The target was a PD-(D/E)XK nuclease family protein from Gammaproteobacteria.

Target sequence (possibly a single domain): RAQRRDELEFYFPLARIEAATLNRLLEATTLAAEAAALRFDAVEGVLKGYIDLVFEHAGRFYLADYKSNWLGATAADYAPAALRAAMAEHRYDLQYLVYTVALHRYLRLRVPDYDYERHFGGVYYLFLRGMAPGQGDAGIYFDRPPASLVRALEAALCGGA

Starting nanobody, numbered sequentially along the chain, as was the target: QVQLQESGGGLVQAGGSLRLSCAASGTGFVTLSSGWYRQAPGKQREWVAGIDFGGRLNYADFVKGRFTISRDNAKNTVFLQMNSLKPEDTAVYYCNRLIVYNGRIEYPWGKGTQVTVSS

Computed backbone of the complex, before any changes:
Amino acid sequence: RAQRRDELEFYFPLARIEAATLNRLLEATTLAAEAAALRFDAVEGVLKGYIDLVFEHAGRFYLADYKSNWLGATAADYAPAALRAAMAEHRYDLQYLVYTVALHRYLRLRVPDYDYERHFGGVYYLFLRGMAPGQGDAGIYFDRPPASLVRALEAALCGGA
Amino acid sequence: QVQLQESGGGLVQAGGSLRLSCAASGTGFVTLSSGWYRQAPGKQREWVAGIDFGGRLNYADFVKGRFTISRDNAKNTVFLQMNSLKPEDTAVYYCNRLIVYNGRIEYPWGKGTQVTVSS
């Protein structure tokens, strides 16, 4: 009903997945050049989490995540390259891809004639310490993952379902 | 506080054109998405066009091809160029923005501008 929803909970059974599978998928992200490969033994079980904010505007749905990370004292420390480095260091591309899969599955059930390219607008990561008057786009990270990557990750996480 | 003001509405004959503007005033905000909406008497408000943070455009099916949304970031203004106007386009047109202000997502609306298309 509302144009926004705070802390959207998601839950799905996690198919057995290996680091190599995720690393191959993450090569398609905008952060691939900056990020270190994941290292872990294969995992399975349940993937549960919360998306900080989901909102609809101008015909599209977005998700947003608020970050309080301290990256430095000046606006330059929150410029696009600095944000990419911080996002890559924490592998937030994996985080927002998982969030995007969750929202994609949610919208598929609720939006008539749902189409990812029509209805999904993208992801905002908002670094609050870098957003101040007169600082332009400092502190704002935006991405819209390609539909093929979202579908591939959904298949890997959810066992092809 | 962020305030939105539409302008450029008026009376125009069918087939004519109008250019709507939406200026944003205030400081300390960043626009993540801008949209135009309209509401005819007795009808629900409906989305018309949008432009997102990265500049990607989006249009409702009923106006695609006749209307163009654009923006001027230096003037903090969003435009709607409306061509080939039809009597069915008669409505109050509103702009709405998705913004970040003081660390919060907000959705300010403008007050609207009347567009009347005569046959």

Binding was never measured; all structures and outcomes described here were computational predictions.

## Variant 1

In terms of binding the target, p.Leu32Glu presumably made the binder far inferior to the running best, then the starting design. Leu32, in CDR1, had rested against target Tyr124 and Ile140, with its backbone hydrogen-bonded to Tyr124. The variant could not be placed reliably on the target, probably because a carboxylate is costly to bury against these largely nonpolar side chains. Leucine was retained.

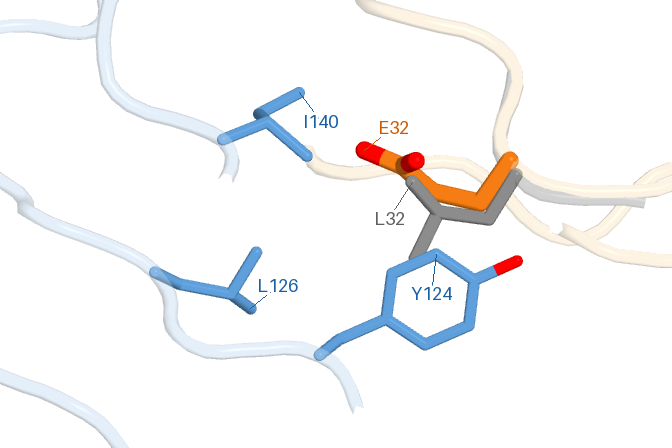
Close-up of p.Leu32Glu, overlaid on the earlier pose, with the old side chain gray, the new one orange and target Tyr124, Leu126 and Ile140 blue. Throughout, dashed lines are the polar contacts of just the one model drawn; some don't hold up in repeat predictions, and the text doesn't count them.

## Variant 2

The short version for p.Asp52Phe: likely much worse binding. Asp52, in CDR2, had only grazed target Arg60, Tyr62 and Phe142. Although aromatic neighbors might have suited phenylalanine, no dependable binding mode emerged. The site may have needed a small polar group, particularly beside the positive Arg60. Aspartate stayed.

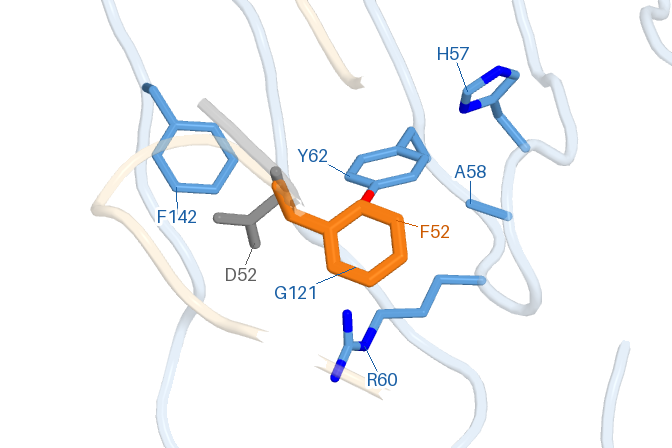
Overlay of p.Asp52Phe on the earlier pose, with target Arg60, Tyr62 and Phe142.

## Variant 3

The predicted outcome of p.Gly50Pro was a severely destabilized complex, and the replacement was dropped. Gly50, at the start of CDR2, had made slight contact with target Ala58; with proline, the binder's position became uncertain. Proline restricts the backbone and removes an amide hydrogen, so it may have distorted the strand supporting this loop.

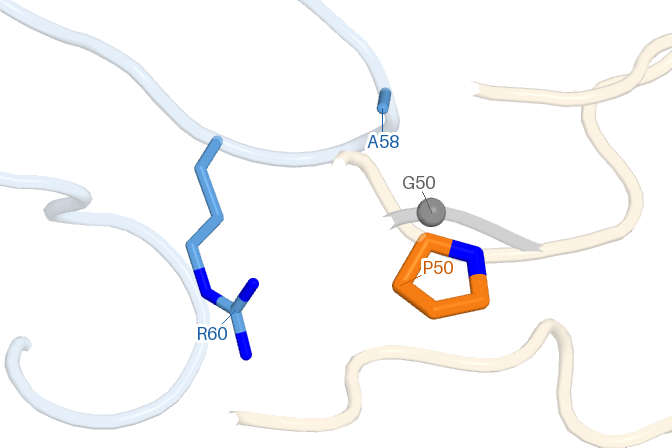
Overlay of p.Gly50Pro on the earlier pose, with target Ala58 and Arg60.

## Variant 4

The p.Asp52Pro replacement appeared highly detrimental to predicted binding and was discarded. The light contacts of Asp52 with target Arg60, Tyr62 and Phe142 gave way to an unresolved binding mode. Proline is much smaller than phenylalanine, so bulk alone seemed an unlikely explanation for both results. Each removed the carboxylate, and proline may also have strained CDR2.

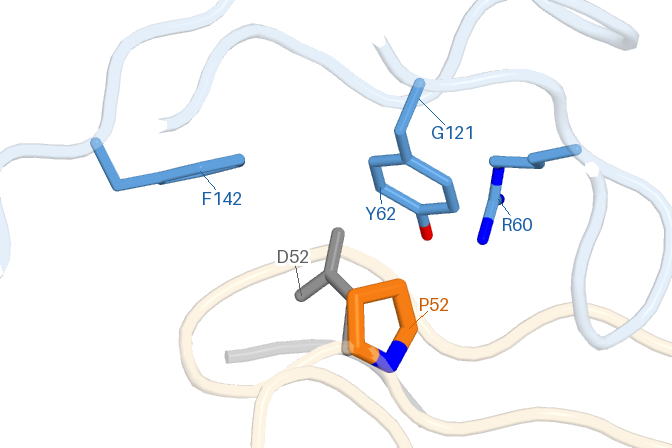
Overlay of p.Asp52Pro on the earlier pose, with target Arg60, Tyr62 and Phe142.

## Variant 5

The p.Tyr107Asn variant was expected to bind more strongly than the running best, and took its place. In CDR3, Tyr107 had lain against target Arg4 and Phe55, whereas Asn107 merely brushed target Ala2. The reduced contact did not explain the gain, although a smaller side chain might have let the loop settle more comfortably.

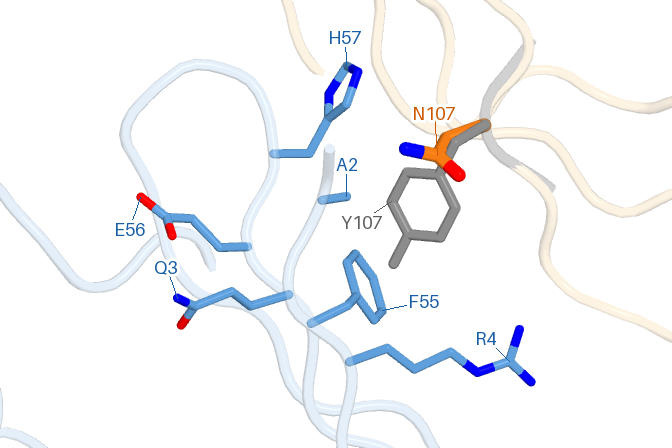
Close-up of p.Tyr107Asn with target Ala2, Arg4 and Phe55.

## Variant 6

For target binding, p.Phe53Trp presumably left the binder far behind the running best. Phe53, in CDR2, had nestled among target Tyr124, Asp137 and Ile140, but the tryptophan variant had no credible placement. Because aromatic character was preserved, the larger indole ring probably exceeded the available space. Phenylalanine was kept.

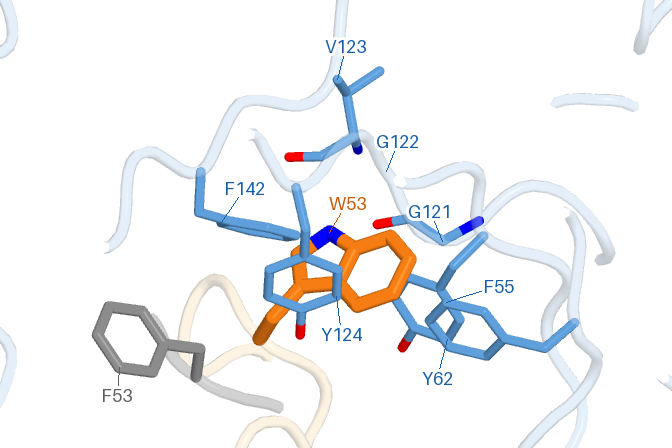
Overlay of p.Phe53Trp on the earlier pose, with target Tyr62, Tyr124 and Phe142.

## Variant 7

In brief, p.Leu57Gln likely brought no change in predicted binding and was not carried forward. Leu57, in CDR2, had scarcely reached target Arg60. Gln57 formed a backbone hydrogen bond to that arginine, and binder Asp52 gained a salt bridge with it, without net benefit. A main-chain bond requires no particular side chain, which may explain the tolerance.

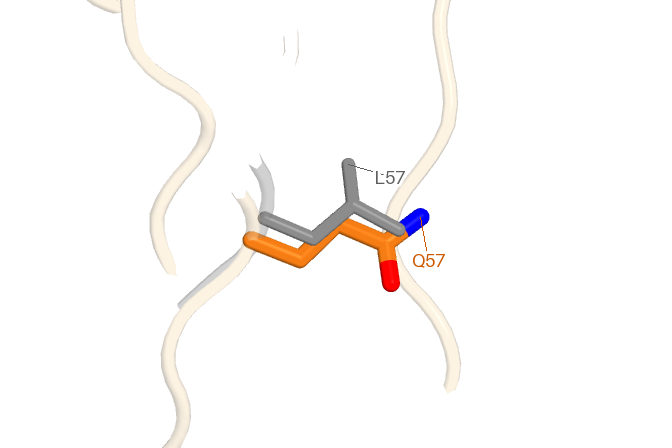
Close-up of p.Leu57Gln, with no target residue near enough to be drawn.

## Variant 8

As modelled, p.Gly35His greatly destabilized the complex and was rejected. Gly35, at the end of CDR1, had lain just within reach of target His57 and Ala58. With histidine there, no convincing complex was obtained. The absence of a side chain probably left room for the target to approach, and an imidazole ring would have intruded on that space.

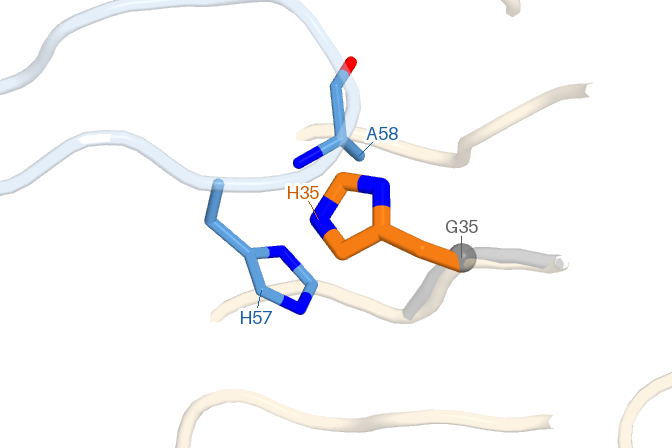
Overlay of p.Gly35His on the earlier pose, with target His57 and Ala58.

## Variant 9

The p.Ile105Arg replacement appeared very harmful to computed binding. Ile105, in CDR3, had covered target Leu53, Phe55 and Leu126 while its backbone hydrogen-bonded to target Arg4. The arginine variant could not be positioned with confidence. A positive charge was presumably ill suited to a hydrophobic patch bordered by another arginine, and isoleucine remained.

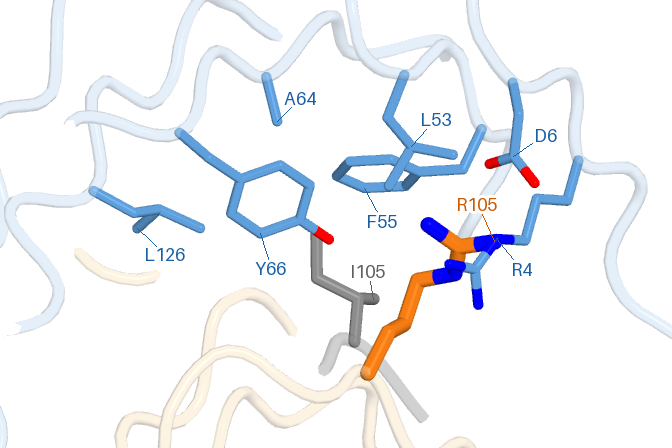
Overlay of p.Ile105Arg on the earlier pose, with target Arg4, Leu53, Phe55 and Leu126.

## Variant 10

The p.Asn58Asp variant was expected to bind more weakly than the running best and was set aside. Binder Asn58, in CDR2, had hydrogen-bonded to the backbone of target Ala58, and had both leaned on and hydrogen-bonded to target Arg60. Asp58 instead formed a salt bridge with Arg60, and binder Asp52 gained one with target Arg144. The new charge pairs apparently did not make up for the lost backbone bond, which an amide can donate but a carboxylate cannot.

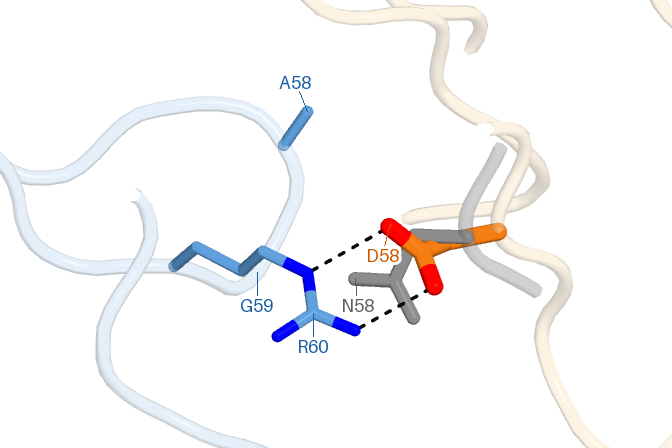
Close-up of p.Asn58Asp with target Ala58, Gly59 and Arg60.

## Variant 11

As a binder of the target, the p.Ser33Leu variant was presumably much inferior to the running best. Ser33, in CDR1, had sat against target His57 and hydrogen-bonded to it. With leucine, no trustworthy arrangement was found. The lost hydroxyl, the added bulk or both could have been responsible. Serine was retained.

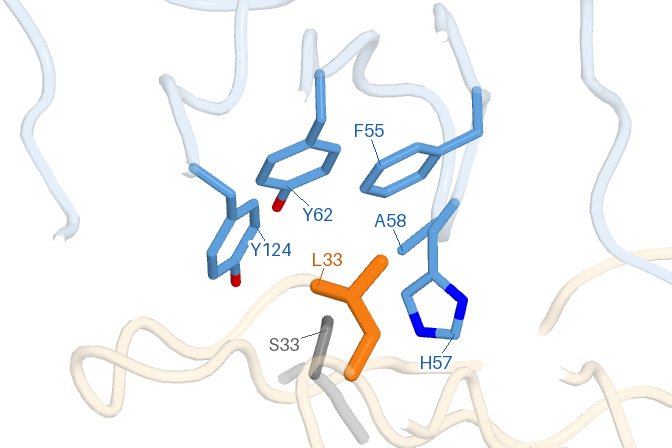
Close-up of p.Ser33Leu with target Phe55, His57 and Tyr124.

## Variant 12

The short version for p.Arg104Ile: likely better binding, making this variant the running best. Neither side chain at this CDR3 position touched the target consistently. Elsewhere, binder Leu57 gained a backbone hydrogen bond to target Arg60, and binder Asn107 settled against target Ala2. The benefit was probably indirect, perhaps because β-branched isoleucine favored an extended loop conformation or because a positive charge was removed.

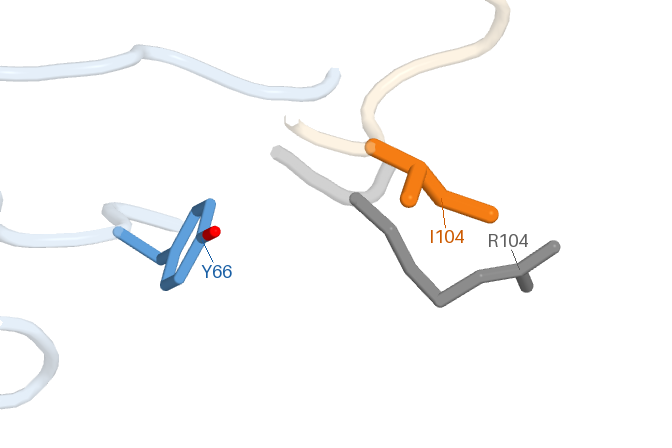
Close-up of p.Arg104Ile with target Tyr66.

## Variant 13

The computed outcome of p.Asp52Ile was a much less stable complex, so aspartate was kept. In the running best, Asp52 now formed a salt bridge with target Arg60; the isoleucine variant had no well-defined placement. Three nonpolar residues of different shapes had thus fared alike here, suggesting that the carboxylate mattered, either for contacting the target or for shaping CDR2.

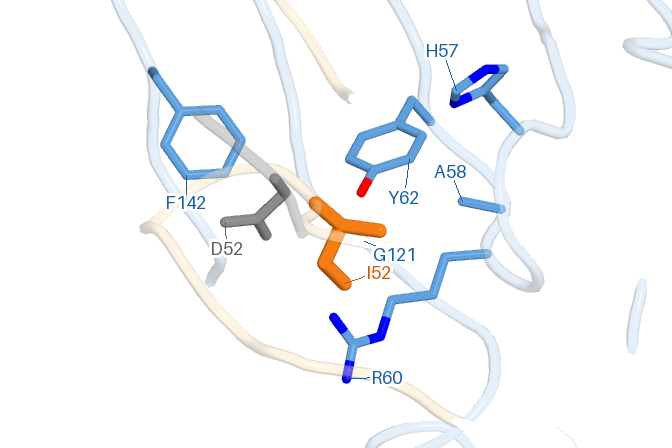
Overlay of p.Asp52Ile on the earlier pose, with target Arg60, Tyr62 and Phe142.

## Variant 14

The p.Leu98Phe replacement appeared beneficial to predicted binding and was carried forward. Leu98, in CDR3, had contacted target Phe55 and His57; Phe98 kept both and also reached target Gln3. Binder Leu32 additionally met Phe55 and binder Asp52 hydrogen-bonded to target Tyr62, while binder Asn107 lost its close contact with target Ala2. The broader, flat ring plausibly covered this aromatic surface more completely.

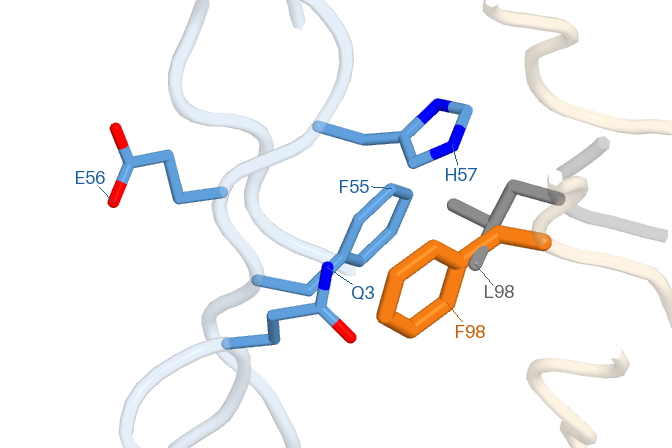
Close-up of p.Leu98Phe with target Gln3, Phe55 and His57.

## Variant 15

The p.Asn102Arg variant was expected to bind on par with the running best and was not adopted. Neither asparagine nor arginine at this CDR3 position made lasting contact with the target, and a new contact between binder Phe98 and target Ala2 brought no clear advantage. The side chain probably faced solvent, where either polar residue could be accommodated.

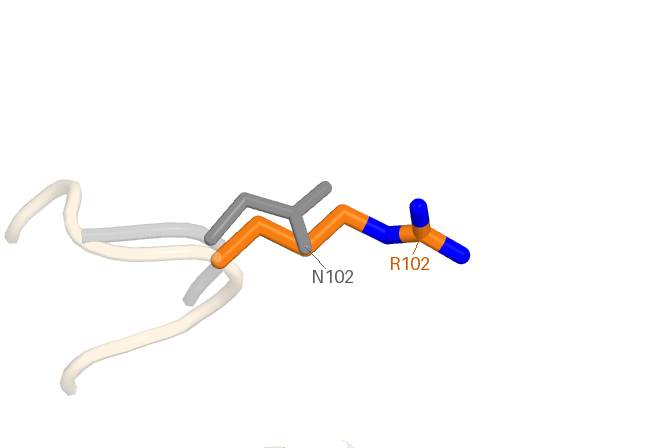
Close-up of p.Asn102Arg, with no target residue near enough to be drawn.

## Final design and target preferences

The best design overall carried p.Leu98Phe + p.Arg104Ile + p.Tyr107Asn, all in CDR3. It was predicted to bind far better than the starting nanobody, with a confidently modelled interface.

Final sequence: QVQLQESGGGLVQAGGSLRLSCAASGTGFVTLSSGWYRQAPGKQREWVAGIDFGGRLNYADFVKGRFTISRDNAKNTVFLQMNSLKPEDTAVYYCNRFIVYNGIIENPWGKGTQVTVSS

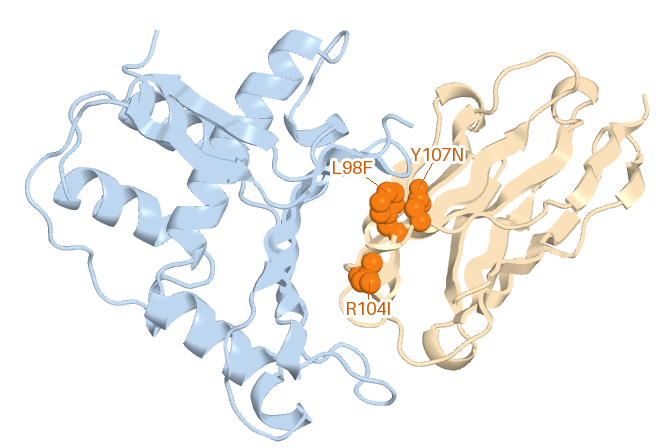
The whole final complex, with the target pale blue, the binder pale orange and side chains differing from the start as orange spheres.

The predictions favored well-fitted hydrophobic side chains against the target's strands: binder Leu32 on target Phe55 and Tyr124; binder Phe53 on target Tyr124, Ile140 and Phe142; binder Phe98 on target Phe55 and His57; and binder Ile105 on target Leu53, Tyr66 and Leu126. Binder Val30 and Val100 extended this surface but were never varied.

Around target residues 57 to 62, the predictions favored small or polar residues: binder Ser33 bonding to target His57, binder Asn58 to the target Ala58 backbone, and binder Asp52 to target Tyr62, with binder Gly35 and Gly50 apparently providing clearance. Binder Tyr37, Trp47 and Asn96 also contacted this segment but went untested. At the periphery, isoleucine was preferred to arginine at binder position 104 and asparagine to tyrosine at 107, while 57 and 102 tolerated the replacements tried.

In the binder, the predictions argued against charge at 32 or 105, larger side chains at 33, 35 or 53, proline at 50, nonpolar residues at 52, and trading the backbone-directed hydrogen bond at 58 for a salt bridge.